# Designing a nanobody against a Maribacter methyltransferase

The target is a class I SAM-dependent methyltransferase from Maribacter, or possibly one domain of it.

Target sequence: MFRFISFIKFYLTANNQHGIHSPFVYDYITKCLYQNKKLKLPISLKLVVKSITYFKYQSIFLVGDYKASEEVVEWHCPDISFIENNADVVLANISDLSNINLDFRNGSNDRMLLLDGIHKNKRNLESWKNLKSEHNVRVTIDMFYCGAVFFRKEQAKEHFKIRI

Starting nanobody, numbered sequentially: QVQLQESGGGLVQAGGSLRLSCAASGYTVSTFNMGWYRQAPGKEREFVAAILRSGILLYADSVKGRFTISRDNAKNTVYLQMNSLKPEDTAVYYCAAHNKRVSSAHYWGQGTQVTVSS

A model of the two together, with the target as the first chain:
Amino acid sequence: MFRFISFIKFYLTANNQHGIHSPFVYDYITKCLYQNKKLKLPISLKLVVKSITYFKYQSIFLVGDYKASEEVVEWHCPDISFIENNADVVLANISDLSNINLDFRNGSNDRMLLLDGIHKNKRNLESWKNLKSEHNVRVTIDMFYCGAVFFRKEQAKEHFKIRI
Amino acid sequence: QVQLQESGGGLVQAGGSLRLSCAASGYTVSTFNMGWYRQAPGKEREFVAAILRSGILLYADSVKGRFTISRDNAKNTVYLQMNSLKPEDTAVYYCAAHNKRVSSAHYWGQGTQVTVSS
Repeated sequence: MFRFISFIKFYLTANNQHGIHSPFVYDYITKCLYQNKKLKLPISLKLVVKSITYFKYQSIFLVGDYKASEEVVEWHCPDISFIENNADVVLANISDLSNINLDFRNGSNDRMLLLDGIHKNKRNLESWKNLKSEHNVRVTIDMFYCGAVFFRKEQAKEHFKIRI
Repeated sequence: QVQLQESGGGLVQAGGSLRLSCAASGYTVSTFNMGWYRQAPGKEREFVAAILRSGILLYADSVKGRFTISRDNAKNTVYLQMNSLKPEDTAVYYCAAHNKRVSSAHYWGQGTQVTVSS
């Protein structure tokens, strides 16, 4: 019930690429998120694999239950390093966000945090909203099932809802 | 040295079946993630199927339910059983192998041609 109602609200307010005026976000959407890799993977794994390729990420932190997906990510991204500190991309369920030690001051400017389950329940959605308000969070992309978070210092703080 | 040799390609009518084999040398197939890619003329190489070290099976959406990947450790060989073949399955099929402890990139075979006539 909660997720179904949340989906209806999301769908009515979400954009495709035509309403996006940020070159960074527009390029990510059109050149990465909308590219069909035709893979039978959970949406979070599809998104992270596509993002690793697009941004040319060299390291990933797989949090919690996502550690079991290491072989799948390795197969699709054979050059990736699996590390816990200063990874280029972090994949986690948002319910595990408090277990992530993010060092925003020493990380790559192009670092991405990909969070699964952001609309699963009221607690998760509240965690997503609180994360969007954090000072170091610059760009967020709500794709309903997952949210992408960027910390790019040169960008204005912007929040997008994108149909994928 | 890691070497992969594909075999079992050929010409088959639509609706038919083929079994591709990938014989490995220089390593034991159970210690690598193994899989198949294909490339049609004028197109990029695309993922088909994989069998990971742990036994996890991965398939592209276009082949699920029709193709089956398997491994025979005694023969050091990986197979791709292709059923209900369609003309759009026509491509060169490449065996791929990866172990992060050995290389940061896939090892590739030379490919075997599969042609599906209508």

All structures and binding effects here are model predictions, and experiments might show something different.

## Round 1

Problem: What happens when the starting nanobody receives N33L in CDR1, with H98Q and S104Y in CDR3?

Solution: Predicted affinity is far lower, and no reliable complex emerges. Originally, binder N33 and H98 both lie against target W75, H98 also hydrogen-bonds to target E74 and P78, and S104 pairs backbones with target D79. Any of the three substitutions could be responsible, and the starting nanobody remains the working design.

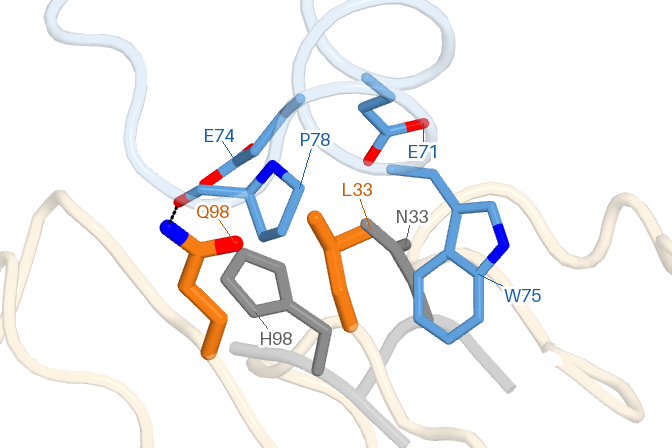
H98Q and N33L near target E71, E74, W75 and P78, with old side chains gray, new ones orange and target residues blue. Only one of the repeated predictions is pictured each time, with dashes for its possible hydrogen bonds; the text follows the consensus of the predictions, so the two can differ.

## Round 2

Problem: How does the nanobody fare with S54A and Y59E in CDR2, plus A105I in CDR3?

Solution: It is predicted to bind much worse and cannot be placed with confidence. Binder S54 hydrogen-bonds to target E71 through both backbone and side chain, whereas Y59 and A105 only graze the target. Alanine lacks serine's hydroxyl, a plausible but unisolated cause. The set is dropped.

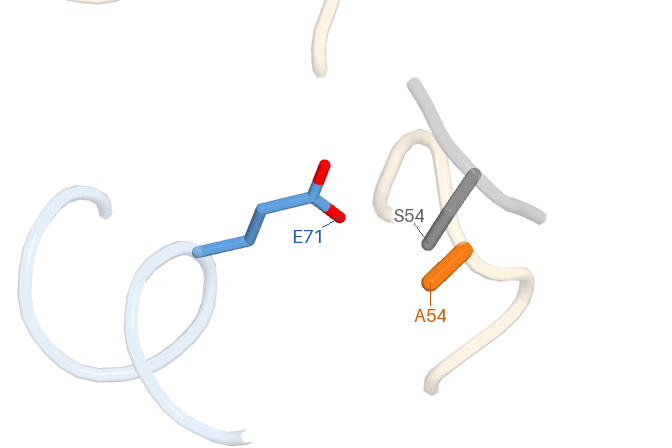
S54A beside target E71.

## Round 3

Problem: What does N33S do alone in CDR1?

Solution: The variant is a far better predicted binder and becomes the working design. Both asparagine and serine rest against target W75, so the contacts do not explain the gain. Perhaps the smaller side chain leaves the bulky indole ring more room to settle.

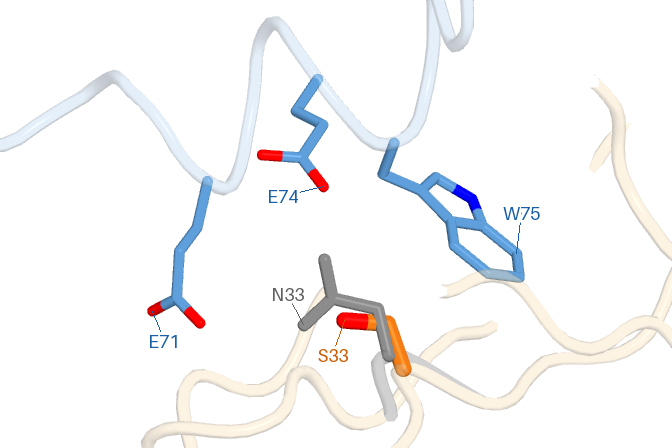
N33S with target E71, E74 and W75.

## Round 4

Problem: What follows from S33I in CDR1, combined with R53T and Y59H in CDR2?

Solution: A much weaker binder is expected, with no dependable binding position. Isoleucine may crowd target W75 where serine fits, and threonine cannot reproduce the salt bridges from binder R53 to target E71 and E74. These effects cannot be separated, and nothing is kept.

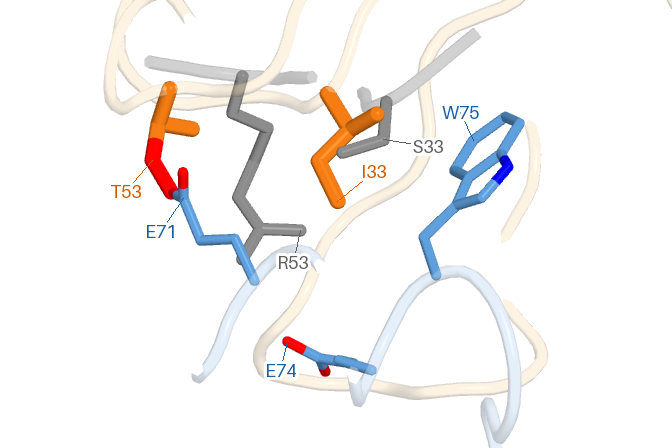
R53T and S33I near target E71, E74 and W75.

## Round 5

Problem: Does Y59H matter by itself?

Solution: Predicted affinity is essentially unchanged, and the working design keeps tyrosine. Either ring only brushes target K40. This suggests that the loss in round 4 owes more to the substitutions at binder positions 33 and 53.

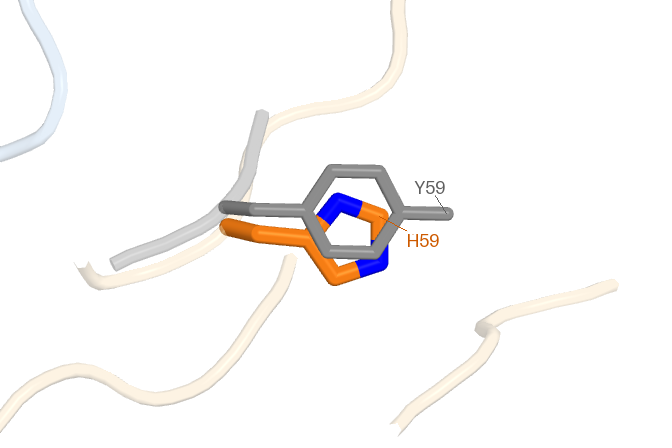
Y59H, with no target residue near enough to draw.

## Round 6

Problem: What is the effect of L52I and S54R in CDR2, together with K100R in CDR3?

Solution: The variant is a far poorer predicted binder, lacks a credible pose and is discarded. Binder L52 lies across target E71, V72 and W75, a helical surface that isoleucine's different branching might fit less well. Arginine at 54 complements target E71 in charge but is much larger than serine. Binder K100, which contacts target E74 and I80, changes too, so the cause is uncertain.

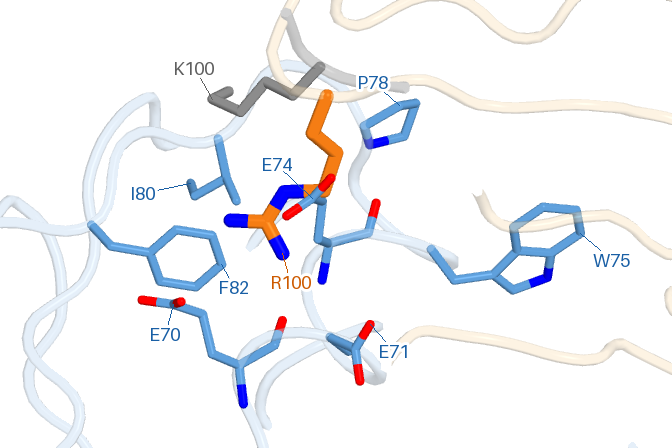
K100R, overlaid on the earlier design's pose, near target E70, E74, I80 and F82.

## Round 7

Problem: Where do G35V in CDR1 and S104N and H106Y in CDR3 take the design?

Solution: Predicted affinity falls sharply, leaving no trustworthy complex. Binder G35 sits at the edge of target W75, while H106 hydrogen-bonds to that residue's backbone and lies against W75 and P78. Extra bulk at either position could disturb the fit, as could replacing S104 beside target D79. The working design stands.

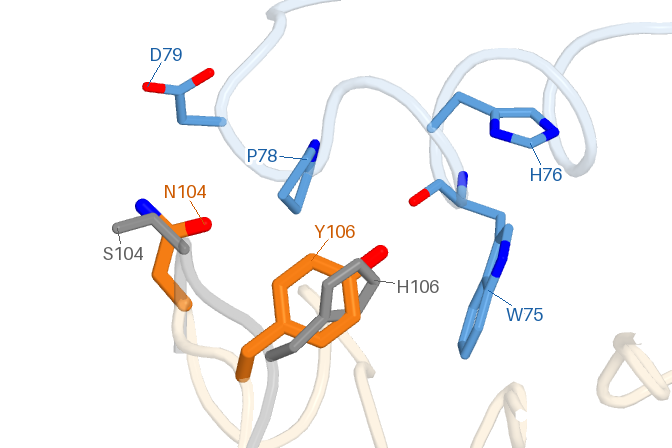
H106Y and S104N, overlaid on the earlier design's pose, near target W75, H76, P78 and D79.

## Round 8

Problem: What does K100R contribute alone?

Solution: The variant is predicted to bind about equally well and is not adopted. Arginine gains salt bridges to target E70 and E74 and contact with F82, but loses lysine's hydrogen bond to the target I80 backbone. New contacts need not bring a net gain. The result also points to the CDR2 substitutions as the likelier trouble in round 6.

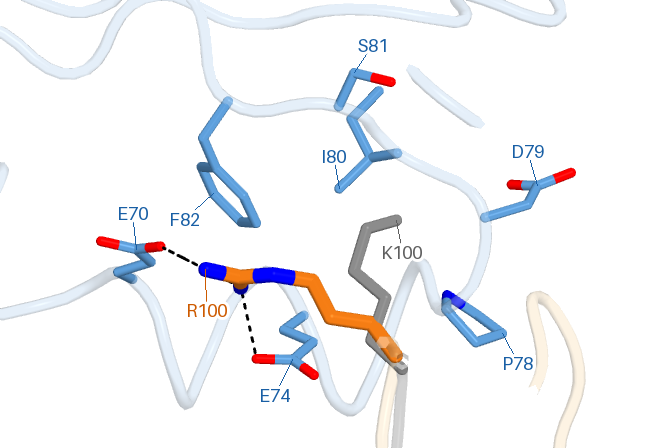
K100R near target E70, E74, I80 and F82.

## Round 9

Problem: How do S33V and G35D in CDR1 combine with H98R in CDR3?

Solution: The expected result is a much weaker binder, so none is retained. Binder D35 gains a hydrogen bond to target W75, but V33 and R98 hardly reach that residue, and R98 loses histidine's bond to the target P78 backbone. In the binder framework, Y37 loses its packing with target W75, and F47 with L39 and H76. One new polar bond apparently cannot repay this wider loosening.

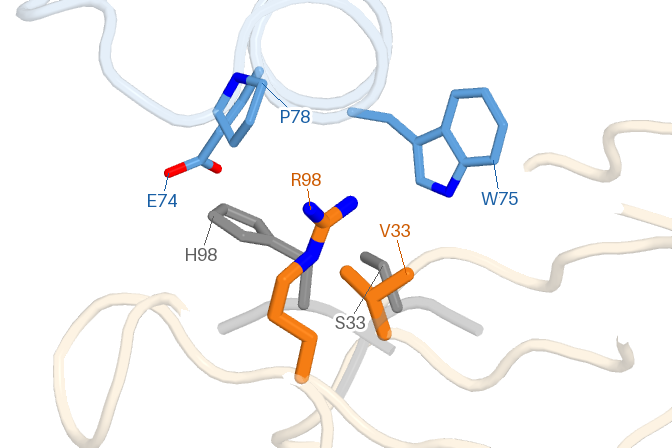
H98R and S33V near target E74, W75 and P78.

## Round 10

Problem: What comes of R53H and L58V in CDR2, with H106R in CDR3?

Solution: This combination is predicted to bind far worse and is set aside. Binder H53 hydrogen-bonds to target E71, but both of arginine's salt bridges disappear. The shorter V58 gives up leucine's packing on target V72 and W75. R106 keeps the bond to the W75 backbone while losing histidine's packing on W75 and P78. Binder F47 and S104 also lose their hold on target L39 and D79, respectively, so the damage looks widespread.

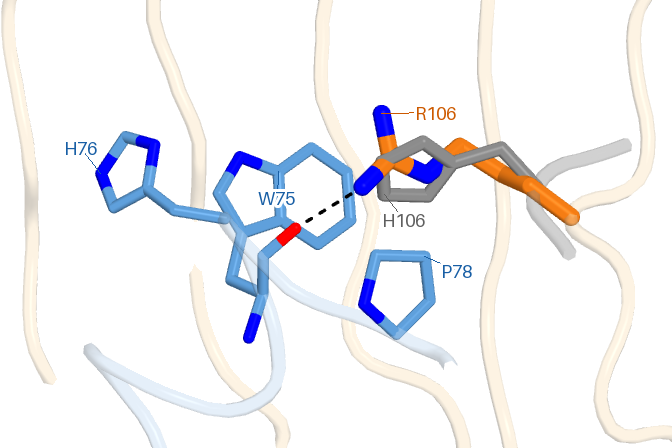
H106R beside target W75, H76 and P78.

## Round 11

Problem: What happens with S54N as the only substitution?

Solution: Predicted affinity is much lower, with no convincing pose, so serine stays. Asparagine can donate hydrogen bonds, yet polarity alone seems insufficient. Serine's short hydroxyl and its backbone probably hold target E71 in a precise geometry. That would also fit the results for the alanine and arginine variants in rounds 2 and 6.

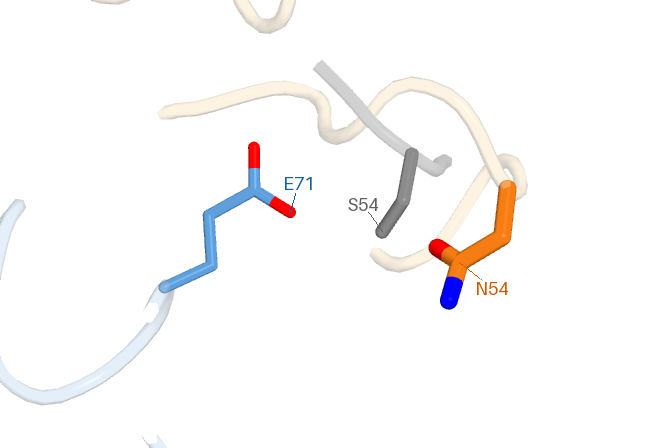
S54N beside target E71.

## Round 12

Problem: How does the design respond to G35Y, I56V and A96R, one in each CDR?

Solution: It becomes a far poorer predicted binder whose placement is unresolved. Binder G35 and A96 are tiny residues bordering target W75, and tyrosine and arginine could fill the space its ring needs. I56 only skims target E71 and V72, making it a less likely cause, though it is not tested separately. All three are dropped.

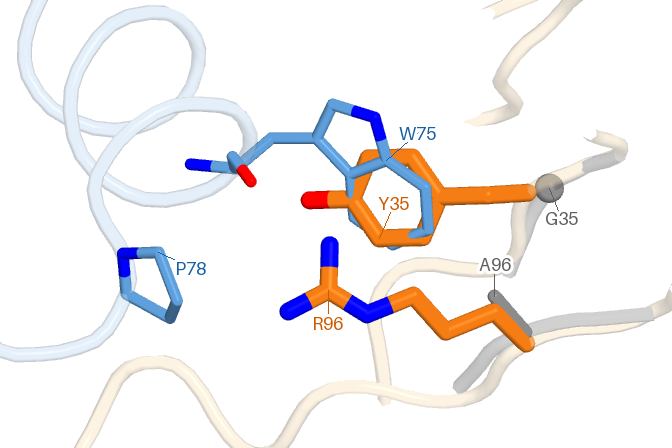
G35Y and A96R, overlaid on the earlier design's pose, near target W75 and P78.

## Round 13

Problem: What does H98S do by itself in CDR3?

Solution: The nanobody is expected to be a much weaker binder, and histidine stays. Binder H98 spans target E74, W75 and P78 and hydrogen-bonds to the P78 backbone, whereas serine keeps only the W75 contact. A flat ring with a donor group seems to suit this spot, consistent with the glutamine and arginine variants of rounds 1 and 9.

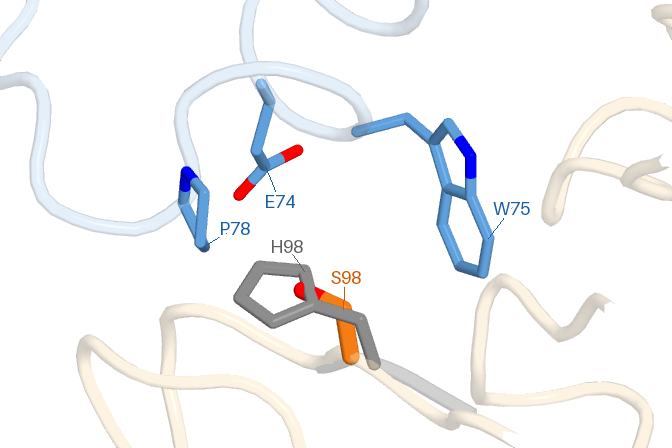
H98S with target E74, W75 and P78.

## Round 14

Problem: What results from M34Q in CDR1, with K100R and S104R in CDR3?

Solution: Predicted affinity is higher, and all three enter the working design. Binder R104 trades serine's backbone pairing with target D79 for a salt bridge to it. R100 forms a salt bridge to target E70 and loses the I80 bond, while Q34, like methionine, scarcely meets target W75. Since K100R alone is neutral, the charge pairing at D79 is an attractive explanation, but no variant isolates it.

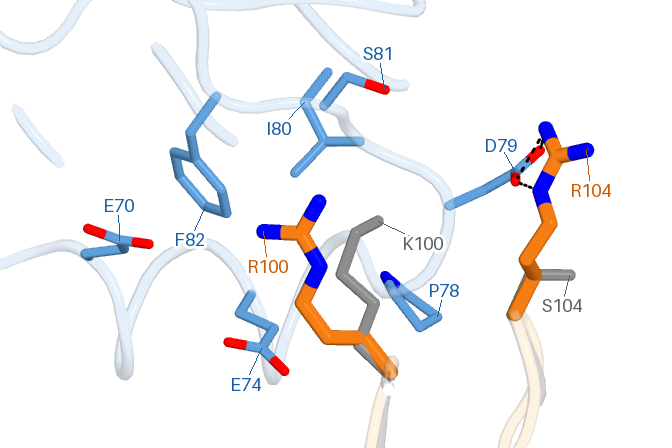
K100R and S104R near target E70, E74, D79 and F82.

## Round 15

Problem: What do R53Y and I56L in CDR2 do alongside R100A in CDR3?

Solution: The variant is predicted to bind worse and is not carried forward. Binder Y53 packs against target E71 and bonds to it through its own backbone, but arginine's salt bridge to E74 is gone. A100 loses the bridge to target E70, and L56 remains peripheral. Binder K64 also sits close to the like-charged target K40. Removing two positive charges beside an acidic patch plausibly contributes to the loss.

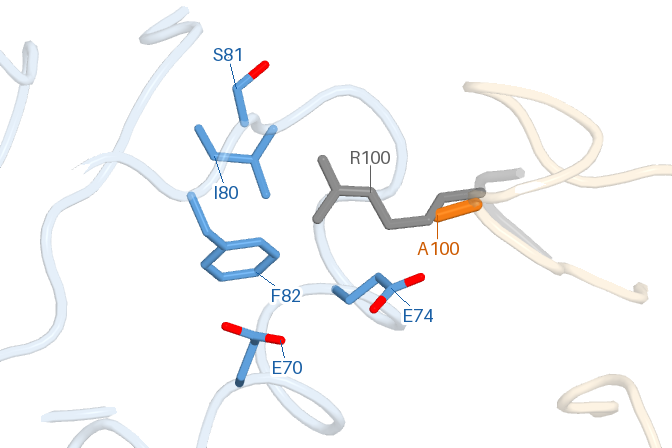
R100A near target E70, E74, I80 and F82.

## Round 16

Problem: How does the nanobody fare with F32W, R53K and H98Y, one in each CDR?

Solution: It is a better predicted binder and becomes the working design. Binder Y98 preserves the ring packing on target E74, W75 and P78 and makes a hydrogen bond to the P78 backbone, which histidine lacks in the preceding design. K53 stays positive but exchanges the E74 salt bridge for a bond from its backbone to target E71. Neither residue at binder position 32 makes steady target contact.

Nearby, binder R100 gains a bond to the target I80 backbone, while its packing on E74 and that of H106 on P78 are lost. Tyrosine may drive the gain, but the credit belongs to the set.

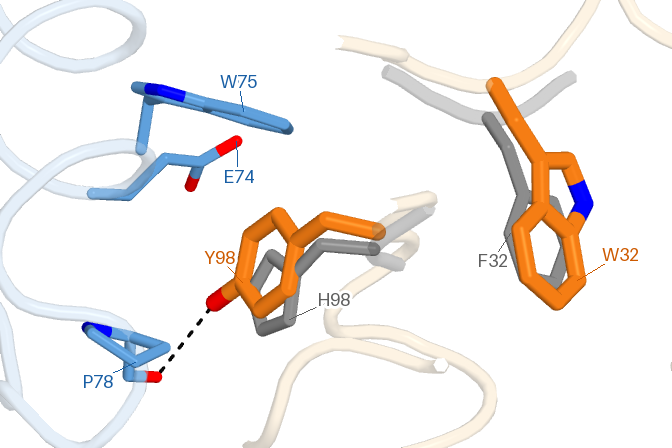
H98Y and F32W, with target E74, W75 and P78.

## Round 17

Problem: What is the effect of A50I and Y59W in CDR2, with H106M in CDR3?

Solution: Predicted affinity is far lower, and no reliable arrangement is found. Isoleucine may crowd target W75 where binder A50 fits, and methionine cannot supply histidine's side-chain hydrogen bond to the W75 backbone. Binder Y59 now pairs backbones with target K40, which tryptophan could in principle also do. The cause stays unresolved, and the working design is unchanged.

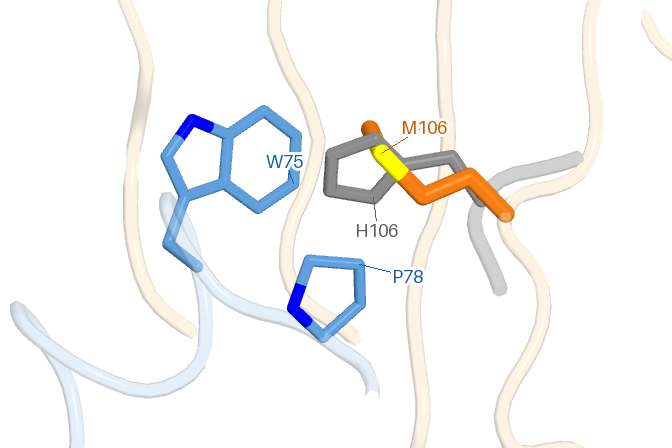
H106M, overlaid on the earlier design's pose, near target W75 and P78.

## The resulting design

The best design comes from round 16 and carries F32W, N33S, M34Q, R53K, H98Y, K100R and S104R. It is predicted to bind far better than the starting nanobody, with a confidently modelled interface.

Final sequence: QVQLQESGGGLVQAGGSLRLSCAASGYTVSTWSQGWYRQAPGKEREFVAAILKSGILLYADSVKGRFTISRDNAKNTVYLQMNSLKPEDTAVYYCAAYNRRVSRAHYWGQGTQVTVSS

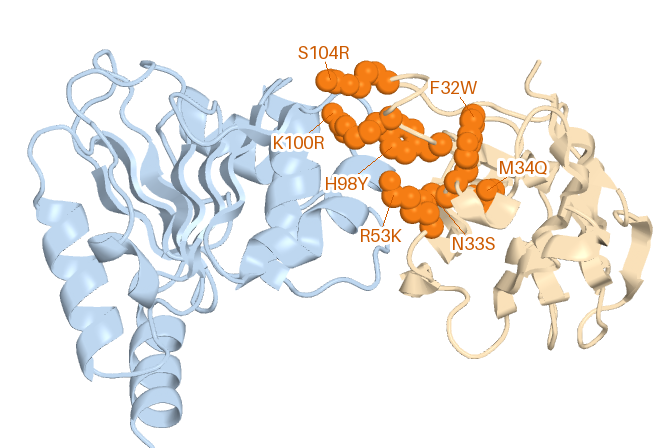
The whole final complex, with the target pale blue, the binder pale orange and side chains that differ from the start as orange spheres.

## What this target wants

The predictions favor a roomy pocket around target W75. Small binder residues S33, G35, A50 and A96 border it, while Y37, F47, L52, Y98 and H106 supply the larger walls. Positions 98 and 106 appear to suit rings that can also hydrogen-bond to the target backbone. Binder L52 and L58 cover target V72, and F47 reaches target L39 and H76.

Along the target's acidic E70, E71, E74 and D79, the predictions favor serine at binder position 54 and positive side chains at 53, 100 and 104. At the other edge, binder Y59 and D61 pair backbones with target K40 and K38.

The clearest things to avoid, each predicted to hurt alone, are asparagine at 54 and serine at 98. Combined substitutions also argue, less directly, against enlarging the small residues around W75, shortening L58 or removing the positive charges.